# Substitutions in a minibinder against an acyl-CoA transferase

The starting design is an 80-residue helical minibinder that lies across exposed strands of an acyl-CoA transferase from Pseudomonadota, possibly one domain of that enzyme.

Target sequence: MLTFRETILAALHARLSALPATALRGDVLPERVPAEGLLILRDGEPGEPEVTLSPLRYHYQHRAEIEAVVQGAARETAFDALTASIGTALAADRTLSGLCDWVEAEAPRPVDLPVEGAASLKAAVIPVVLHYSTADPLG

Starting design: GYEELAERARRELSERGLIRDPEFMEQMLDRALERVSESGPEDQRKVFEIHQKRMRRYLLREGADPEELEEVFSEIARLA

Structure prediction before any mutation:
């Protein structure tokens, strides 16, 4: 049985994997950006919980991140479409099928990639906040 | 009770034009009430306040006027 935190993160990753862009989870940036675009889910941090005692619950605003990368001469349009598709996918079911209280995305934060050919790339980090509670900090 | 406070919050936020996504707002309020109902009486206020803070942060990110949000959520907190 997966921990509750892992169940939520896996559901978020599965939601991103249904989009046309390649959706990875973890630290590895591929050598090549796929033509359809790239999303990398970073698990991020649950942060400091607020605690309630009846019953004992740890309430998190867990900040995960989606790294979004597109390439090519039309990268501005491609990036706009990719971020819109993420927003639509999350809005379609903001509780991840009831697994969390809700999920919300924040505005993209541009990043510069320190690689050769970066001028043809557009990249950003999109914070995603997952609201949930657990009975156990390791749950 | 908390159902009445949630309804007041919904009404006040709606009347001030602070809600961009009414269906999501309804989901957030319903989830808050569900979590309150799952909590013992001594924690119900804190659980409700946790969800109000979450909703307030969301509305701020959506561009709602901070002073209007303060007026609504301060009144809800006072009545709780």
């Amino acid at each position: 049985m997966l921990t509750f935190r892992e169940t939520i993160l896996a559901a978020l990753h599965a939601r991103l994997s249904a989009l046309p862009a390649t959706a990875l989870r973890g630290d590895v940036l591929p050598e090549r950006v796929p033509a359809e675009g790239l999303l990398i889910l970073r698990d991020g941090e649950p942060g400091e919980p607020e605690v309630t005692l009846s019953p004992l619950r740890y309430h998190y605003q867990h900040r995960a991140e989606i790294e979004a990368v597109v390439q090519g001469a039309a990268r501005e349009t491609a990036f706009d479409a990719l971020t819109a598709s993420i927003g639509t996918a999350l809005a379609a079911d903001r509780t991840l099928s009831g697994l969390c209280d809700w999920v919300e995305a924040e505005a993209p934060r541009p990043v510069d990639l320190p690689v050769e050919g970066a001028a043809s790339l557009k990249a950003a980090v999109i914070p995603v906040v997952l609201h949930y509670s657990t009975a156990d900090p390791l749950g | 009770g908390y159902e009445e406070l949630a309804e007041r919050a919904r009404r006040e936020l709606s009347e001030r034009g602070l809600i961009r996504d009414p269906e999501f707002m309804e989901q957030m309020l319903d989830r808050a009430l569900e979590r309150v109902s799952e909590s013992g009486p001594e924690d119900q206020r804190k659980v409700f306040e946790i969800h109000q803070k979450r909703m307030r942060r969301y509305l701020l990110r959506e561009g709602a006027d901070p002073e209007e949000l303060e007026e609504v959520f301060s009144e809800i907190a006072r009545l709780a």

The binder's third helix runs from the target's loop at Leu53 and Ser54, past His59, Gln61 and His131, to Glu104 and Glu106. Its second helix meets target Arg94, Asp101 and Trp102.

All structures and effects here come from a prediction model, and real binding may differ. Each round is compared with the parent, the best design so far, which is kept unless a replacement is stated.

## Round 1: aspartate 43 to asparagine

Binder Asp43, on the third helix, rests against target Thr52, Leu53 and Ser54, hydrogen bonding to the backbone of the latter two. The substitution is predicted to destabilize the complex. Asparagine keeps the bond to Leu53 but loses Ser54, probably because a carboxylate accepts backbone hydrogen bonds better than an amide.

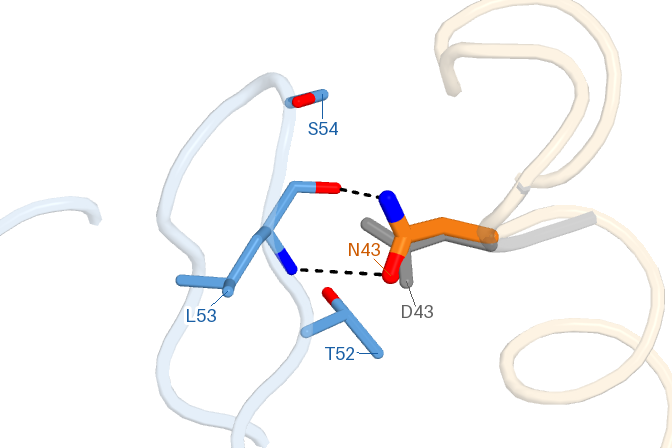
Binder aspartate 43 (gray) to asparagine (orange), with target Thr52, Leu53 and Ser54 (blue). Only one of the repeated predictions is pictured each time, with dashes for its possible hydrogen bonds; only those that persist from model to model count as bonds in the text.

## Round 2: isoleucine 50 to lysine

Midway along the third helix, binder Ile50 lies against target Glu50 and His59. With lysine, the complex is predicted to be greatly destabilized. No reliable binding arrangement emerges, so any explanation is tentative, but the site may need nonpolar bulk despite the nearby acid.

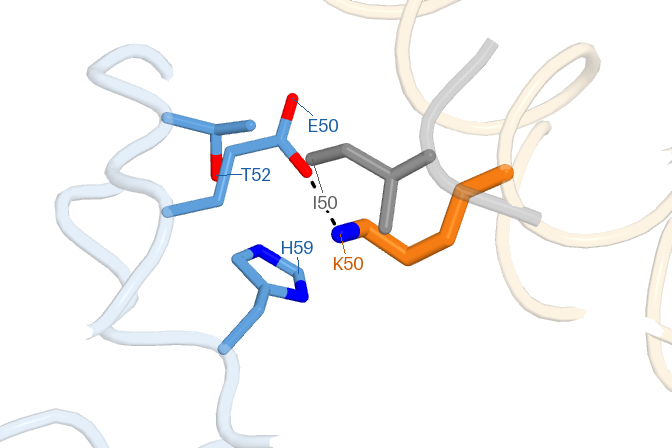
Binder isoleucine 50 to lysine, with target Glu50, Thr52 and His59.

## Round 3: phenylalanine 24 to leucine

Binder Phe24, on the second helix, contacts target Arg94 and Trp102. Leucine is predicted to destabilize the complex. It retains only Trp102, and binder Asp21 loses its salt bridge to Arg94. The broad ring may help hold that arginine in place.

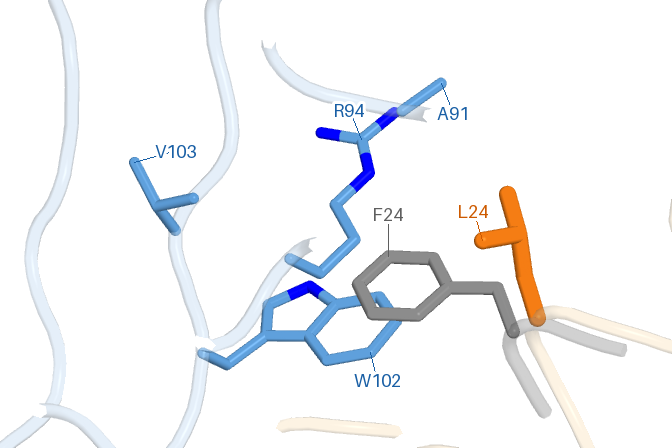
Binder phenylalanine 24 to leucine, with target Ala91, Arg94, Trp102 and Val103.

## Round 4: arginine 57 to leucine

From the third helix, binder Arg57 hydrogen bonds to target Gln61. A less stable complex is predicted with leucine. The new side chain only grazes Gln61, suggesting that reach and a polar tip matter here.

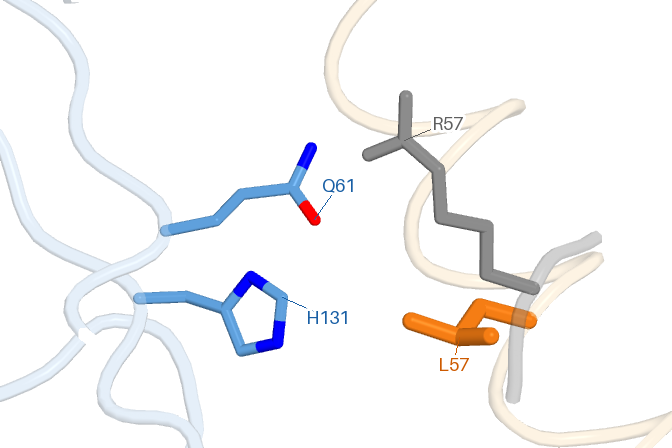
Binder arginine 57 to leucine, with target Gln61 and His131.

## Round 5: methionine 28 to leucine

Binder Met28, on the second helix, leans on target Trp102. The substitution is predicted to destabilize the complex. Leucine still touches Trp102, though binder Tyr58 parts from target Glu104. The contacts explain little; flexible methionine may simply fit better.

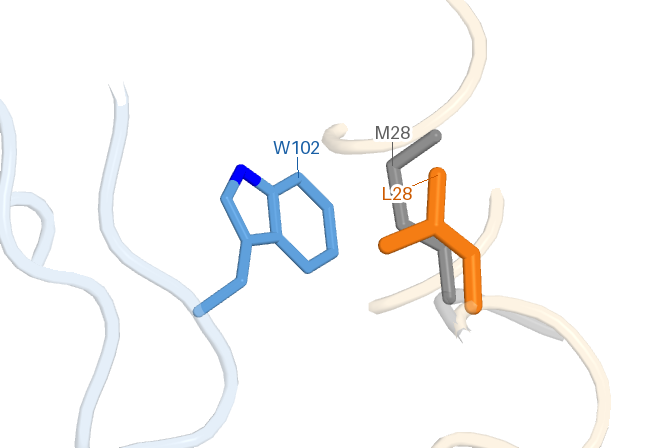
Binder methionine 28 to leucine, with target Trp102.

## Round 6: valine 47 to alanine

Binder Val47, on the third helix, sits against target Thr52. Alanine brings a predicted loss of stability. Its methyl group scarcely reaches the threonine, probably leaving a gap that valine fills.

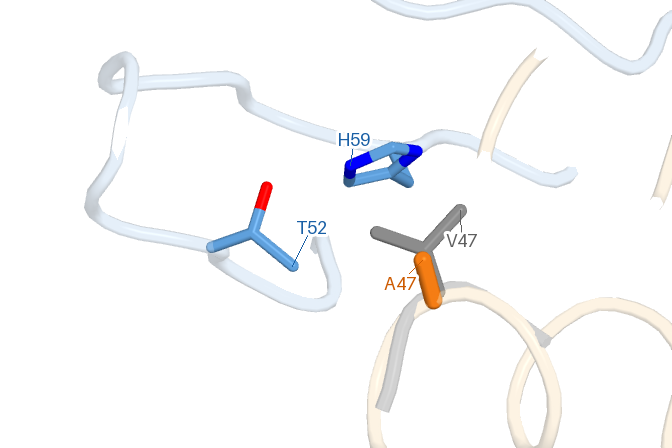
Binder valine 47 to alanine, with target Thr52 and His59.

## Round 7: aspartate 43 to glutamine

Glutamine replaces binder Asp43, which bonds to the backbone of target Leu53 and Ser54. The complex is predicted to be destabilized. Like asparagine, glutamine loses Ser54, and here binder Glu42 lets go of it too. Both results suggest that the loop prefers a carboxylate to an amide.

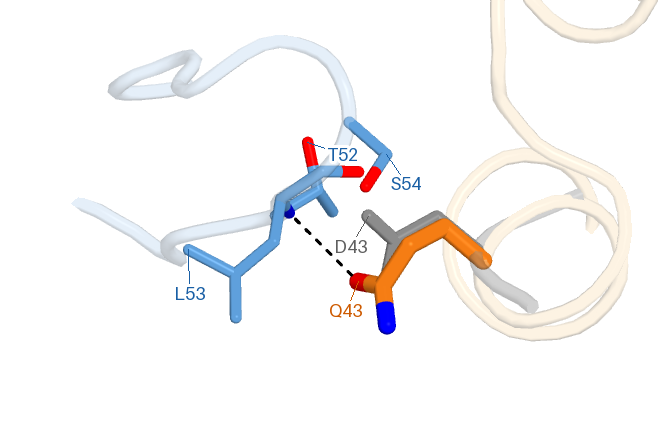
Binder aspartate 43 to glutamine, with target Thr52, Leu53 and Ser54.

## Round 8: arginine 61 to serine

Late in the third helix, binder Arg61 forms salt bridges with target Glu104 and Glu106 while lying near target Arg63. Serine is predicted to stabilize the complex greatly, and this design becomes the parent.

Ser61 touches Glu106 without either bridge. Binder Phe24 gains contact with target Glu104, and binder Arg54 trades hydrogen bonds with target Tyr60 and His131 for one to the target's Tyr132 backbone. Relief from crowding, or from repulsion by Arg63, plausibly outweighs the lost bridges.

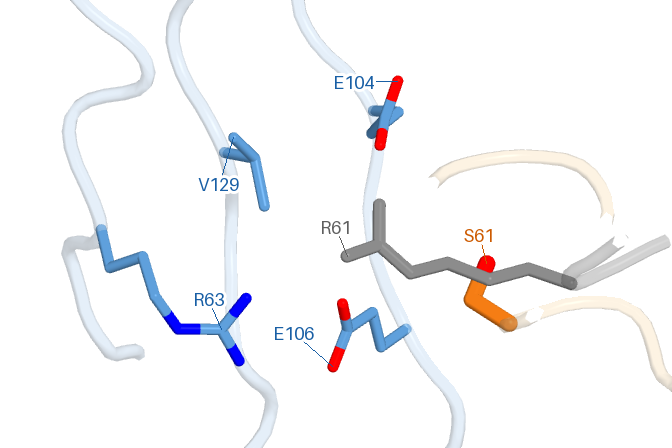
Binder arginine 61 to serine, with target Arg63, Glu104, Glu106 and Val129.

## Round 9: tyrosine 58 to phenylalanine

Binder Tyr58, on the third helix, rests on target Glu104. Removing its hydroxyl is predicted to destabilize the complex severely. The ring still meets Glu104, and binder Arg57 even gains salt bridges to target Glu104 and Glu106. The hydroxyl seems important, but the contacts do not show why.

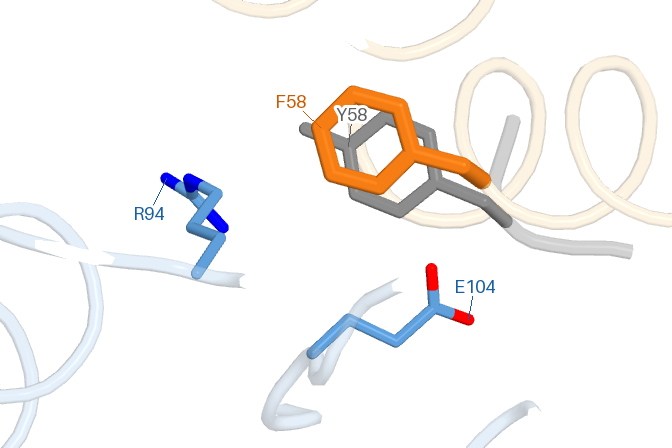
Binder tyrosine 58 to phenylalanine, with target Arg94 and Glu104.

## Round 10: methionine 28 to glutamate

Glutamate takes the place of binder Met28, beside target Trp102. A large destabilization is predicted, and the model cannot place the binder with certainty. A charge against the indole ring is probably costlier than the altered shape of leucine.

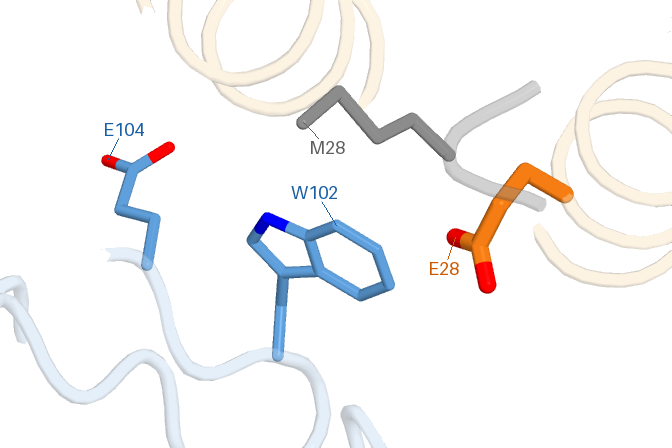
Binder methionine 28 to glutamate, with target Trp102 and Glu104.

## Round 11: histidine 51 to tyrosine

In the parent, binder His51 on the third helix only brushes target Asp101 and Trp102. Tyrosine leaves the predicted stability essentially unchanged and is not carried forward. It lies against both residues and hydrogen bonds to Asp101, a gain perhaps offset by the cost of accommodating a larger ring.

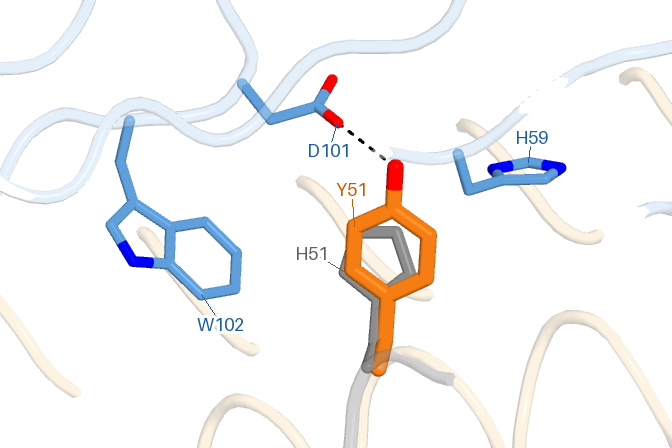
Binder histidine 51 to tyrosine, with target His59, Asp101 and Trp102.

## Round 12: phenylalanine 24 to glutamate

Binder Phe24 now contacts target Arg94, Trp102 and Glu104. Glutamate is predicted to destabilize the complex strongly. It still touches Trp102 and forms a salt bridge with Arg94, but binder Asp21 loses its own. As with leucine, the missing aromatic surface is the likely cost.

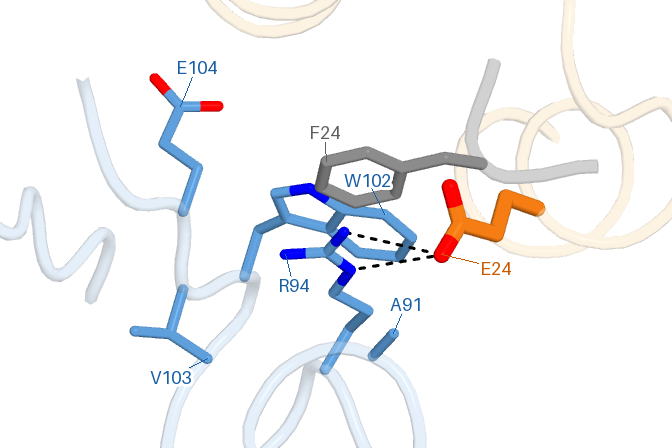
Binder phenylalanine 24 to glutamate, with target Ala91, Arg94, Trp102, Val103 and Glu104.

## Round 13: arginine 54 to leucine

Binder Arg54, on the third helix, contacts target Gln61, Trp102 and His131, forms a salt bridge with Asp101 and bonds to the Tyr132 backbone. Leucine is predicted to stabilize the complex and joins Ser61 in the new parent.

The binder shifts, seating Leu54 against target Asp101, Trp102 and His131. Binder Arg31 now bridges to Asp101 and bonds to the target's Gly98 backbone, while binder Met28 leaves Trp102. A compact nonpolar group probably suits the rings, with Arg31 meeting the acid's charge.

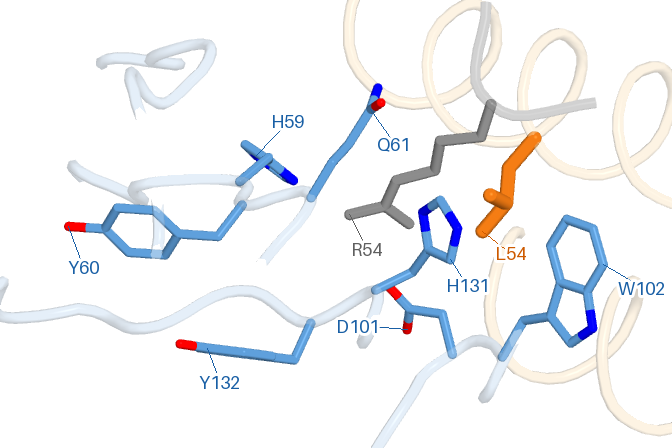
Binder arginine 54 to leucine, with target His59, Tyr60, Gln61, Asp101, Trp102, His131 and Tyr132.

## Round 14: leucine 54 to asparagine

Binder Leu54 nestles among target Asp101, Trp102 and His131. Asparagine, similar in size but polar, is predicted to destabilize the complex. It touches both rings and target Gln61 without hydrogen bonding to them, supporting the inference that this position prefers a hydrophobic group.

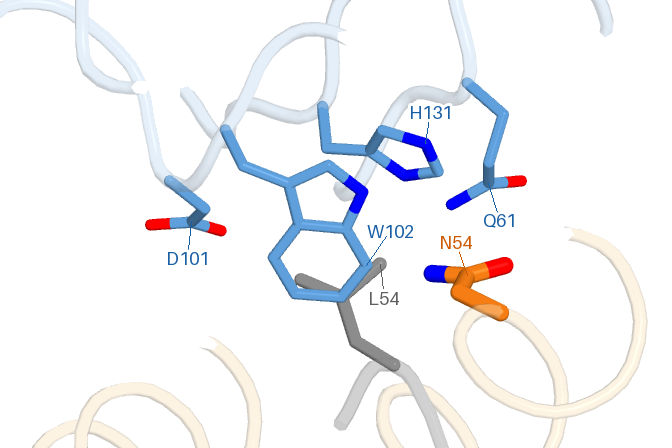
Binder leucine 54 to asparagine, with target Gln61, Asp101, Trp102 and His131.

## Round 15: tyrosine 58 to lysine

Since the shift, binder Tyr58 lies against target Arg94 and Trp102. Predicted stability falls sharply with lysine. The substitution gives up that packing and puts a positive charge near Arg94, both of which probably contribute.

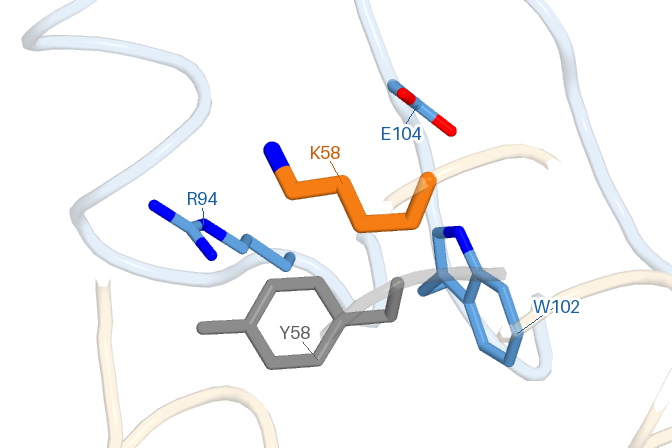
Binder tyrosine 58 to lysine, with target Arg94, Trp102 and Glu104.

## Round 16: tyrosine 58 to glutamate

Glutamate replaces the same binder tyrosine against target Arg94 and Trp102. The complex is predicted to be much less stable. Glu58 bridges to Arg94 and hydrogen bonds to Trp102, but approaches the like charge of target Glu104, and binder Asp21 loses its bridge. Together, the variants suggest that both ring and hydroxyl matter.

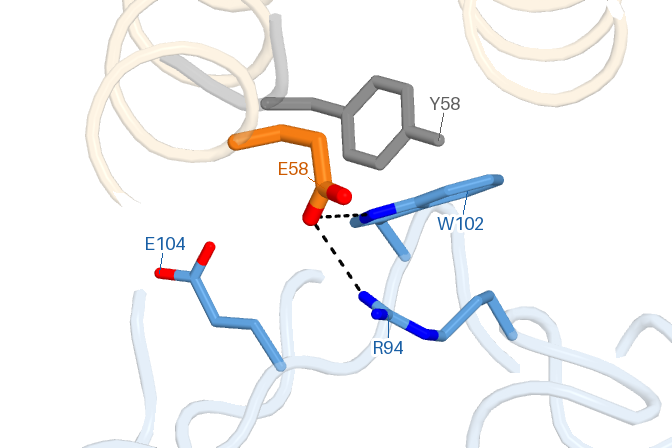
Binder tyrosine 58 to glutamate, with target Arg94, Trp102 and Glu104.

## Round 17: glutamate 38 to histidine

Binder Glu38, ending the second helix, makes only glancing contact with target Ser54 and Pro55. Histidine is predicted to have little effect and is not retained. It stays equally peripheral, which probably explains the tolerance, although binder Arg35 gains bonds to target Asp101 and Ser133.

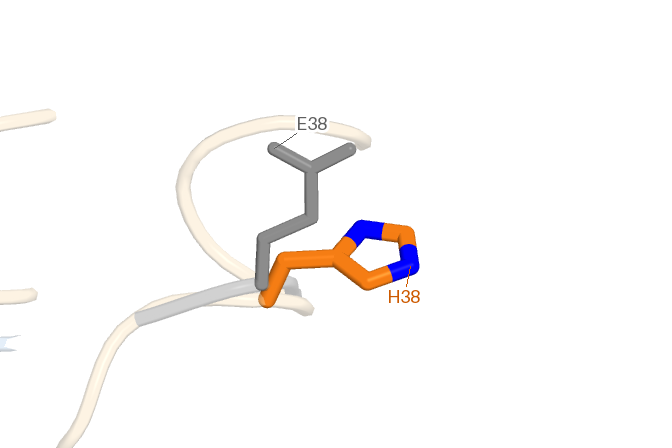
Binder glutamate 38 to histidine, with no target residue near enough to be drawn.

## Round 18: serine 39 to arginine

In the loop before the third helix, binder Ser39 skims target Ser54 and Pro55. Arginine is predicted to destabilize the complex substantially. It presses against target Pro55 and the like-charged target Arg57, while binder Asp43 loses its bond to the Ser54 backbone. Bulk and repulsion probably disturb this anchor.

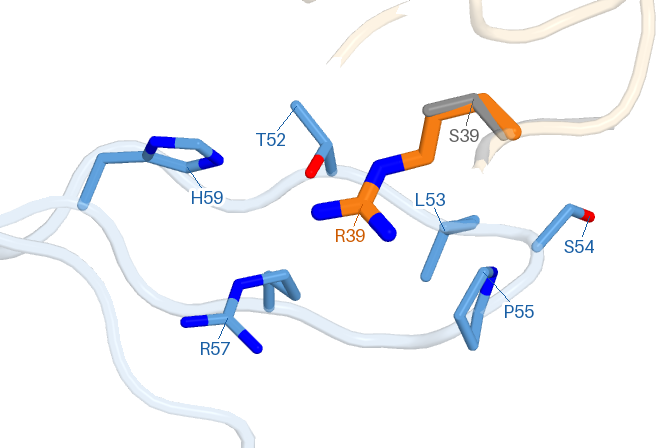
Binder serine 39 to arginine, with target Thr52, Leu53, Ser54, Pro55, Arg57 and His59.

## The final design

The best design combines arginine 61 to serine with arginine 54 to leucine, and is predicted to form a much more stable complex than the starting design.

Final sequence: GYEELAERARRELSERGLIRDPEFMEQMLDRALERVSESGPEDQRKVFEIHQKLMRRYLLSEGADPEELEEVFSEIARLA

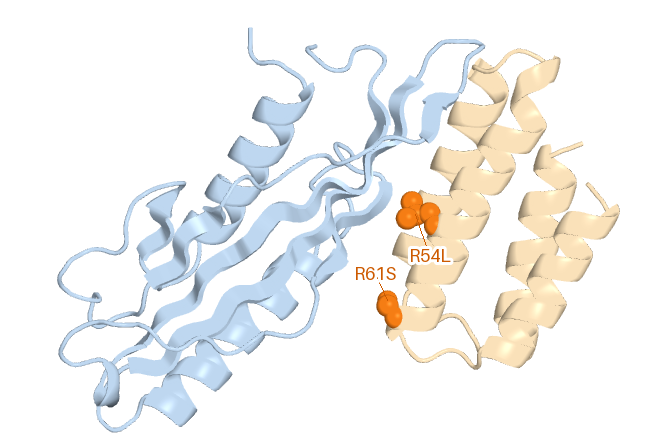
The final complex, with the target pale blue, the binder pale orange and the substituted side chains as orange spheres.

## What the target wants from a binder

Around target Arg94, Trp102 and His131, the predictions favor aromatic and nonpolar packing from binder Phe24, Tyr58 and Leu54, with a small residue such as serine at binder position 61. Methionine is preferred at binder position 28, though it was tested only before the shift.

At the other end, the target's Leu53 and Ser54 backbone favors the carboxylate of binder Asp43, while binder Val47 and Ile50 cover target Thr52 and His59. Binder Arg57 supplies a long polar link to target Gln61. Binder Asp21 and Arg31, neither varied, pair with target Arg94 and Asp101.

The predictions argue against charges at binder positions 24, 28, 50 and 58, against removing the Tyr58 hydroxyl, and against placing arginine near target Arg57 or, from position 61, near target Arg63. Added salt bridges alone are a poor guide to predicted stability on this surface.